# Replacing residues in a nanobody against a bacterial DUF2023 domain-containing protein

Target, a DUF2023 domain-containing protein: MKVLAHHIYEYKKGLRSLVLHTLDASYEAEAVRRLERNNISYLIRRVNKRKINIFFGNKACVHVVTSFGDKPLNAFTPEEDFILGIMLGYNRTEQCKRYLARKEIFEIEAETARDLSFLPSGSLEKTG

Starting nanobody, numbered sequentially along the chain: EVQLVESGGRLVRTGGSLRLSCAASGYTSNTYLMGWFRQAPGKEREVVAAISLFSGSTWYADSVKGRFTISRDNAKNTVYLQMNSLKPEDTAVYYCARANYYGPGDTDPIYYNYWGQGTQVTVSS

A model of the two together, with the target as the first chain:
């Protein structure tokens, strides 16, 4: 919760447009209460029984994340992952490098996933 | 997959009351805002009321303030619209909607991801 308070402060100061913060699921109600009290747009995605991801910040940024669909971060396309990284304020050059690497891996895995059934359950099979 | 089912729409007299229900089926851990919208023939769909499913904070269109009350029952996964002092101008198809996120004062339908099929409310003279 201290980290969440710091992220809210950074957002309100204009230092960040979108924040992604991972919390223990037991803190969800308190986190939501703080965000709503501060009039901050947010979206909750469950990671597992114990963890949640909170995306919060500018309404347009949050809406863009909602448009990617209800899926885990590791199921994002290279394009979606790149958009997210830029909105989060990550280093642009590093996000470009990450995009190029994921684009090659994504295309290779999409071709082979049609022949494979053993991908981890938390990962998206393209044939899905 | 989230499905929304409205119920309770019917014919009522001017000055009457009616309660609409919106039951959600299917799991959605990422939806914290629900709203009621309405559409009269030949008009644009407009927001009526919205509620945060977590905090219970509410918002109302000016045209319904003091007459309509939105409420929730999270145990039943249901949202209600209590409509009092009904007027002929309230005649419309009423839609329930859910957003994948929370935004304060969201009135634009574009921010809502799931929609019910609607329930007809007719207010007679």
């Amino acid at each position: 919760m201290k980290v969440l308070a710091h992220h809210i402060y950074e957002y309100k100061k204009g230092l960040r447009s979108l924040v992604l913060h991972t919390l223990d699921a037991s803190y969800e109600a308190e986190a939501v209460r703080r965000l709503e009290r501060n009039n901050i747009s947010y979206l909750i995605r469950r990671v597992n029984k114990r963890k949640i991801n909170i995306f919060f910040g500018n309404k347009a940024c949050v809406h863009v994340v909602t448009s990617f669909g209800d899926k885990p971060l590791n199921a994002f396309t290279p394009e979606e992952d790149f958009i997210l990284g830029i909105m989060l304020g990550y280093n642009r050059t590093e996000q470009c490098k990450r995009y190029l690497a994921r684009k090659e891996i994504f295309e290779i895995e999409a071709e082979t996933a049609r022949d494979l059934s053993f991908l981890p359950s938390g990962s998206l099979e393209k044939t899905g | 997959e989230v499905q929304l089912v409205e119920s309770g729409g019917r014919l009522v007299r001017t000055g009457g009351s009616l309660r609409l229900s919106c039951a959600a089926s299917g799991y959605t851990s990422n939806t914290y805002l629900m709203g009621w919208f309405r559409q009269a023939p030949g008009k644009e769909r407009e927001v009526v009321a919205a509620i945060s499913l977590f905090s219970g904070s509410t918002w109302y269109a000016d045209s319904v303030k003091g007459r309509f009350t939105i409420s929730r029952d999270n145990a039943k996964n249901t949202v209600y619209l209590q409509m009092n002092s009904l007027k002929p101008e309230d005649t419309a198809v009423y839609y329930c909607a859910r957003a994948n996120y929370y935004g304060p004062g969201d009135t634009d339908p574009i921010y809502y991801n799931y929609w019910g099929q609607g329930t007809q409310v007719t207010v007679s003279s």

All structures and outcomes here were predicted by computer, and none was measured experimentally.

## Gly105Asn

The first mutant replaced Gly105 in the nanobody's CDR3, whose contacts were unknown because the starting design could not be placed reliably on the target. Following Gly105Asn, the nanobody was predicted to bind about as strongly as before. Asn105 only grazed target Lys59, probably too lightly to matter, and the start remained the current lead.

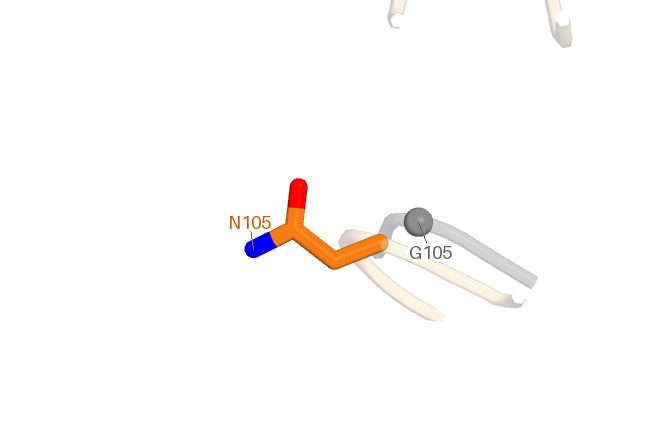
Gly105Asn, with the old residue gray and the new one orange; target residues, blue in other close-ups, were too distant to draw. Here and below, any dashes link polar atoms that lie close in one sampled model; the text counts only contacts that most of the models share.

## Ser52Asn/Tyr102Met

Ser52 in CDR2 and Tyr102 in CDR3, both without assignable contacts, were replaced together. The mutant behaved in the predictions as a compromised binder and was dropped. Its placement was also uncertain, leaving no contacts to explain why.

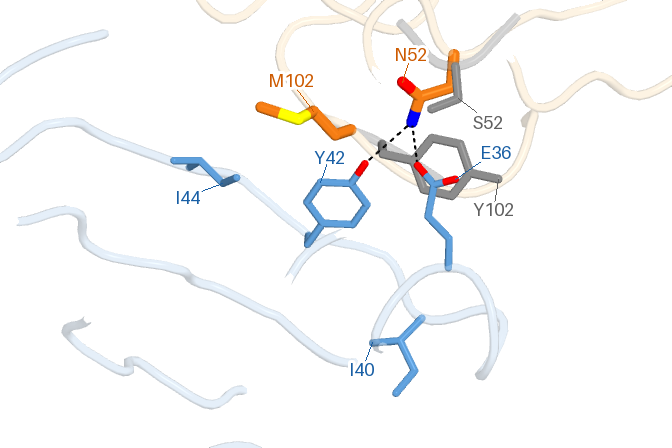
Ser52Asn/Tyr102Met, with target Glu36, Ile40, Tyr42 and Ile44.

## Tyr111Phe

This replacement removed the hydroxyl from CDR3 Tyr111, whose partners were unknown. The likely effect was that binding became neither stronger nor weaker. No dependable binding geometry emerged, and tyrosine stayed.

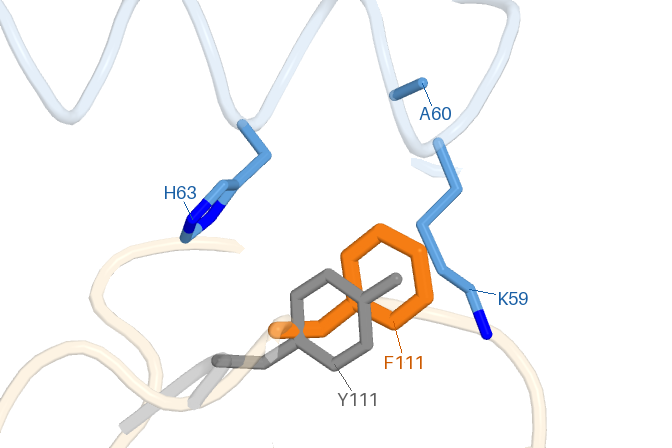
Tyr111Phe, with target Lys59, Ala60 and His63.

## Ser55Ile

CDR2 Ser55, likewise without known contacts, became a branched, hydrophobic isoleucine. The Ser55Ile mutant was predicted to bind about as well as the current lead. It still had no settled position on the target and was not kept.

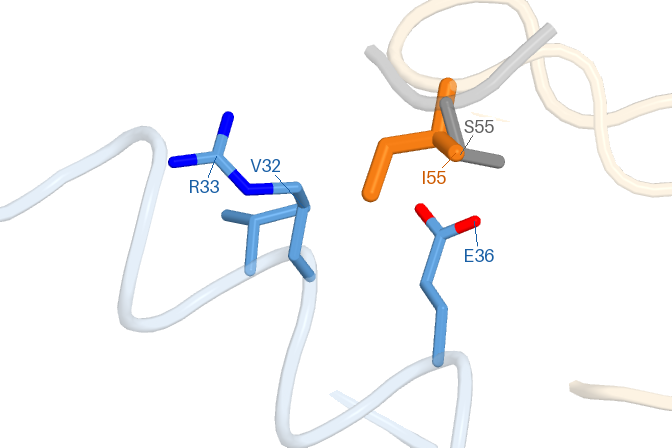
Ser55Ile, with target Val32, Arg33 and Glu36.

## Asn30Ser/Pro104Asp

This mutant shortened CDR1 Asn30 and exchanged the rigid Pro104 of CDR3 for an acid; neither original residue had defined contacts. Judged against the current lead, its modelled hold on the target was looser, so it was set aside. Without a reliable complex, the cause remained open.

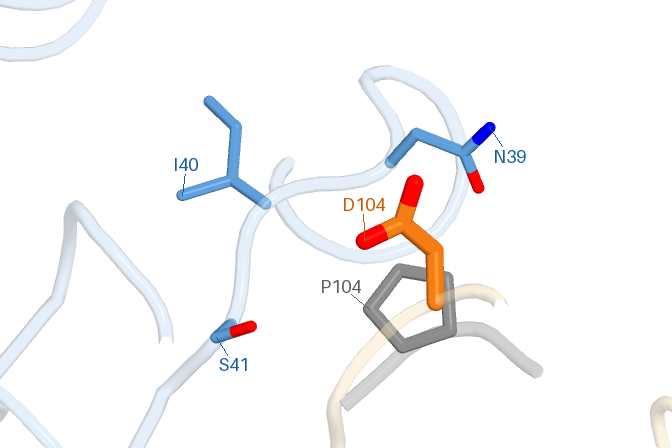
Pro104Asp, with target Asn39, Ile40 and Ser41.

## Tyr111Arg

CDR3 Tyr111, its contacts still undefined, traded its aromatic ring for a positive charge. In predicted binding, Tyr111Arg made the nanobody inferior to the current lead. No trustworthy placement was available to explain this, and tyrosine was retained.

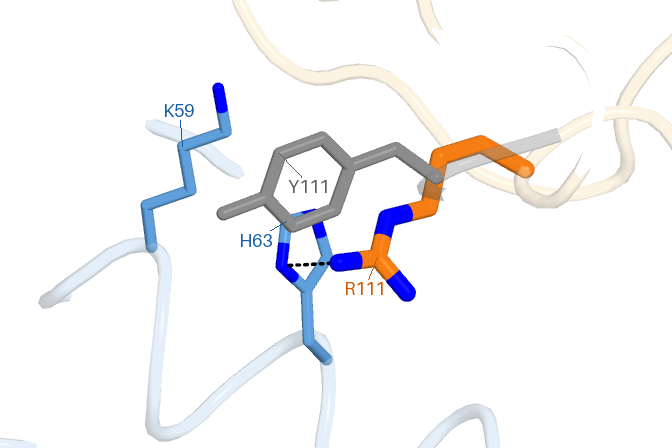
Tyr111Arg, with target Lys59 and His63.

## Gly103Ser

CDR3 Gly103, which had no assignable partner, received a small hydroxyl side chain. Following Gly103Ser, the nanobody was predicted to bind more strongly and became the current lead. It now had a defined position, with Ser103 hydrogen-bonded to target Ser41. That bond, or the loss of glycine's flexibility, may have steadied the loop.

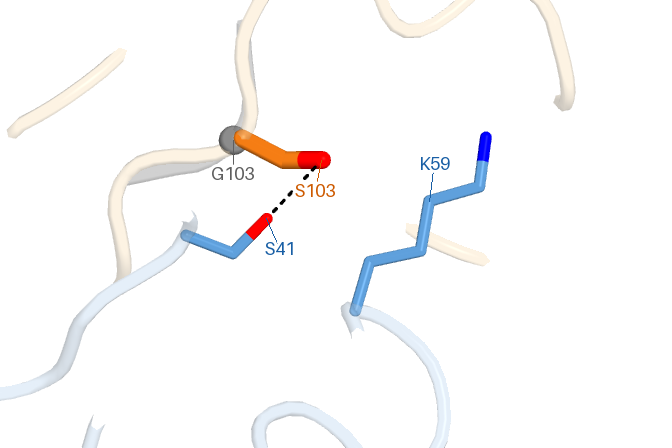
Gly103Ser, with target Ser41 and Lys59.

## Ser55Leu/Ser103Thr

Two hydrogen-bonding serines were replaced: CDR2 Ser55, paired with target Glu36, and CDR3 Ser103, paired with target Ser41. The mutant behaved computationally as an improved binder, and both replacements were carried forward.

Thr103 kept the bond to Ser41, while Leu55 lay against Arg33 and Glu36 on a target helix. Charged side chains have hydrocarbon stems that leucine can cover, which may explain the gain, although neither replacement was tested alone. Isoleucine had made little difference at position 55, perhaps because of its shape or because that nanobody lacked a settled position.

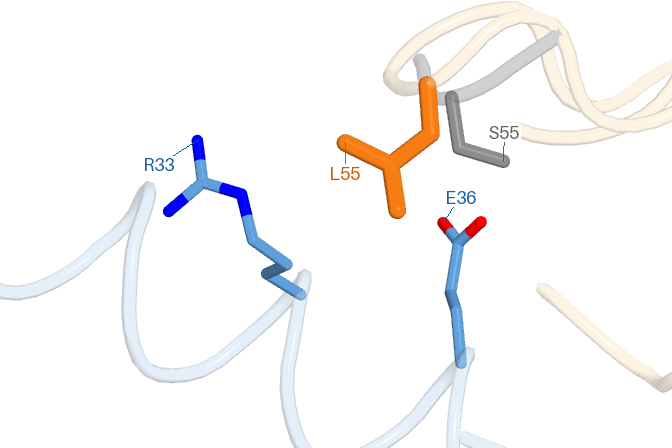
Ser55Leu, with target Arg33 and Glu36.

## Tyr32Met/Tyr101Thr

Before these replacements, CDR1 Tyr32 brushed target Tyr42 and Ile44. CDR3 Tyr101 rested against target Leu43, Val62, His63 and Thr66 and hydrogen-bonded to His63. The predicted effect of the pair was much weaker binding, and it was rejected.

Met32 packed against Tyr42 and Ile44, but Thr101 retained only Val62 packing and a new bond to Thr66. Nanobody Thr103 also exchanged its bond to target Ser41 for contact with Lys59. Threonine at 101 was probably too short to bridge the target's strand and helix as tyrosine had.

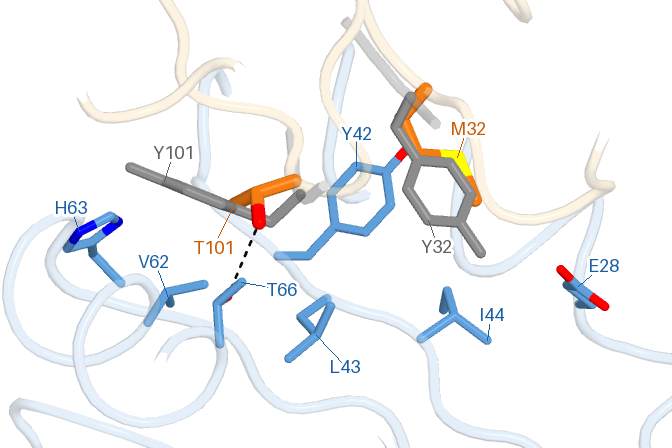
Tyr32Met/Tyr101Thr, with target residues including Tyr42, Leu43, Ile44, Val62, His63 and Thr66.

## Tyr32Phe/Ser52Thr

CDR1 Tyr32, lightly touching target Tyr42 and Ile44, lost its hydroxyl, while CDR2 Ser52, hydrogen-bonded to target Glu36, gained a methyl group. The mutant was predicted to bind far worse and was discarded.

Phe32 made no lasting contact and Thr52 merely grazed Glu36, although nanobody Tyr102 gained packing against target Ile40. The lost hydrogen bond was a plausible cause, but either seemingly conservative replacement could have contributed.

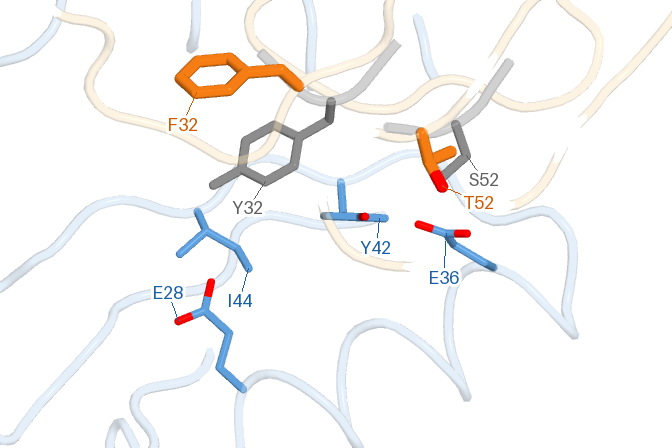
Tyr32Phe/Ser52Thr, with target Glu28, Glu36, Tyr42 and Ile44.

## Phe54Leu/Tyr102Asn

This mutant removed two aromatic rings. CDR2 Phe54 had covered target Ala29 and Val32, while CDR3 Tyr102 lay against target Glu36 and Tyr42, bonding backbone to backbone with the latter. Against the current lead, the mutant's computed hold was far looser, so both rings stayed.

Leu54 reached only Val32. Asn102 kept the backbone bond and Tyr42 packing and added hydrogen bonds to Glu36 and Tyr42, while nanobody Pro104 also met Glu36. Extra polar bonds apparently could not make up for the lost aromatic surface.

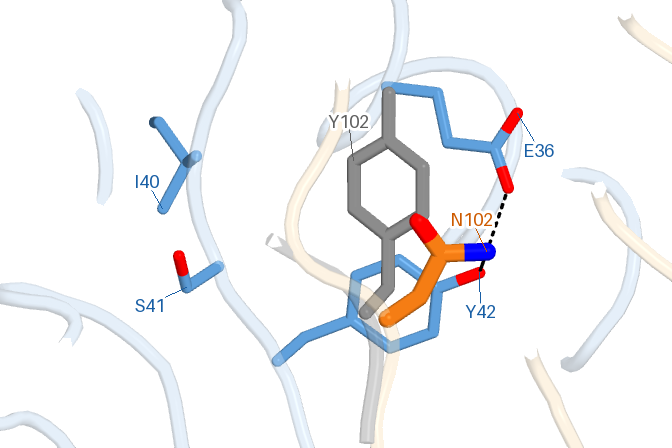
Tyr102Asn, with target Glu36, Ile40, Ser41 and Tyr42.

## Thr103Ser/Ile110Ala

Two CDR3 side chains were trimmed: Thr103, hydrogen-bonded to target Ser41, and Ile110, which skimmed target His63. In expected binding, the pair made the nanobody far superior to the current lead, which it replaced.

Ser103 only brushed target Ser41 and Lys59, and Ala110 still skimmed His63. Elsewhere in the nanobody, Tyr101 gained packing against Lys59, Tyr102 formed a backbone hydrogen bond to Ser41, and Tyr111 stopped packing against His63. Less bulk may have let the loop settle more favorably, though the replacements' contributions were not separated.

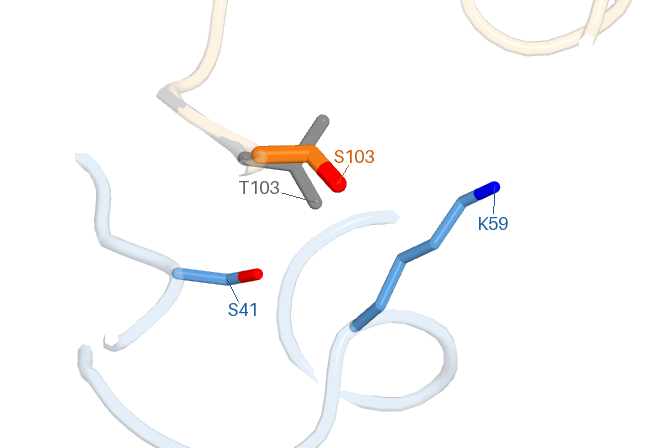
Thr103Ser, with target Ser41 and Lys59.

## Leu33Ala/Ser103Gly

CDR1 Leu33, without a persistent target contact, was shortened, and CDR3 Ser103, which brushed target Ser41 and Lys59, returned to glycine. Following these replacements, the nanobody was predicted to bind far more weakly, and neither was kept.

Ala33 had no steady partner, Gly103 grazed Ser41, and nanobody Tyr102 lost its backbone bond to Ser41. Glycine may have loosened CDR3, consistent with the earlier Gly103Ser result, but Leu33 might also have supported the loops from within.

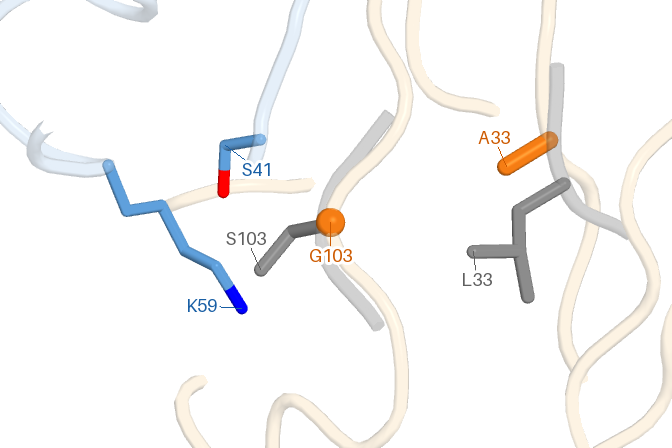
Leu33Ala/Ser103Gly, with target Ser41 and Lys59.

## Phe54Lys/Asp108Tyr

CDR2 Phe54, now spanning target Ala29, Val32, Arg33 and Glu36, became lysine, and CDR3 Asp108, just touching target Lys59, became tyrosine. The modelled effect was much weaker binding, leaving the current lead unchanged.

Lys54 only brushed target Val32, Glu36 and Tyr42, and Tyr108 remained marginal. Nanobody Tyr101 lost its Lys59 packing and Tyr102 its bond to target Ser41. New contacts from nanobody Asn30, Leu55 and Ser103 to target Asp70, Val32 and Ser41, respectively, did not compensate. A flexible, charged chain probably suited the helix's hydrophobic patch poorly.

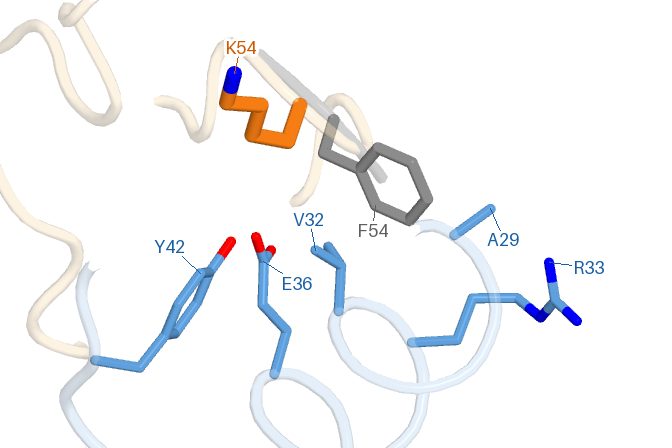
Phe54Lys, with target Ala29, Val32, Arg33, Glu36 and Tyr42.

## Tyr101Asp/Tyr111Asp

Two CDR3 tyrosines became aspartates. Tyr101 had nestled among target Leu43, Lys59, Val62, His63 and Thr66, whereas Tyr111 only grazed Lys59. The mutant was predicted to bind far worse and was dropped. It could no longer be placed reliably, plausibly because a short acid could not fill Tyr101's largely nonpolar site.

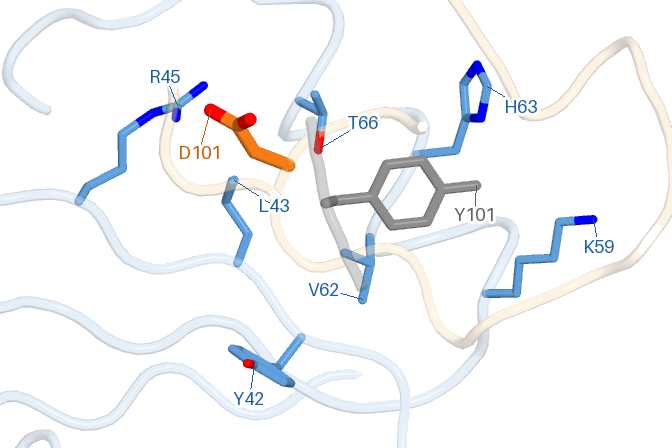
Tyr101Asp, overlaid on the current lead's pose, with target residues including Leu43, Lys59, Val62, His63 and Thr66.

## Pro104Thr

CDR3 Pro104, which rested against Asn39 in a target loop, became threonine. Compared with the current lead, the mutant's predicted hold was far looser, and proline stayed. Thr104 still packed against Asn39, but nanobody Tyr102 lost its backbone bond to target Ser41. Proline's ring had presumably helped hold CDR3 in shape.

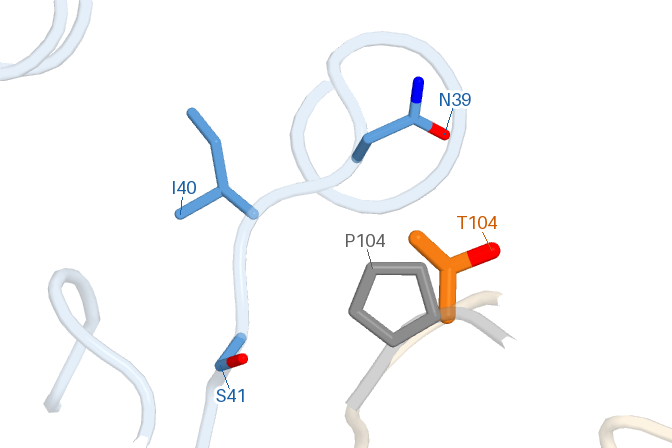
Pro104Thr, with target Asn39, Ile40 and Ser41.

## The resulting design and the target's preferences

The best design carried Ser55Leu/Gly103Ser/Ile110Ala and was predicted to bind far better than the start, with a confidently modelled interface.

Final nanobody: EVQLVESGGRLVRTGGSLRLSCAASGYTSNTYLMGWFRQAPGKEREVVAAISLFLGSTWYADSVKGRFTISRDNAKNTVYLQMNSLKPEDTAVYYCARANYYSPGDTDPAYYNYWGQGTQVTVSS

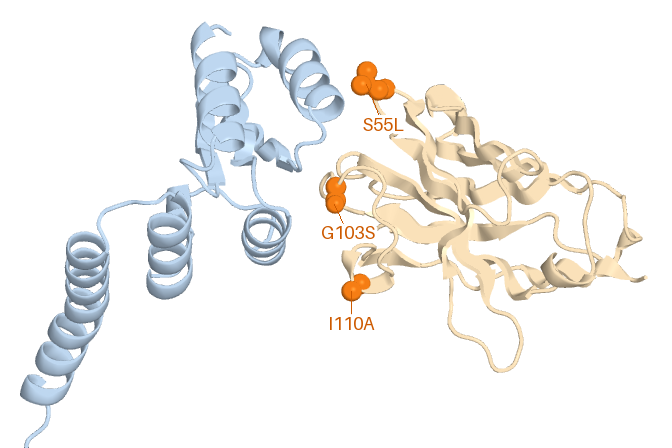
The final complex, with the target pale blue, the nanobody pale orange and side chains differing from the start as orange spheres.

The predictions favored aromatic anchors on the nanobody: Phe54 on the target helix from Ala29 to Glu36, Tyr101 between target Leu43 and the His63 helix, and Tyr102 against target Glu36 and Tyr42, with backbone bonds to Ser41 and Tyr42. Around them, Leu55 supplied hydrophobic packing, the small Ser52 bonded to target Glu36, and Tyr32 bonded to the backbone of target Ile44. Nanobody Asp106, never varied, formed a salt bridge with target Lys59.

Within CDR3, the predictions preferred serine at 103 together with alanine at 110, and proline at 104. They disfavored glycine at 103 and mutants that put smaller or charged residues in place of the anchors, although each anchor was only ever replaced alongside another residue.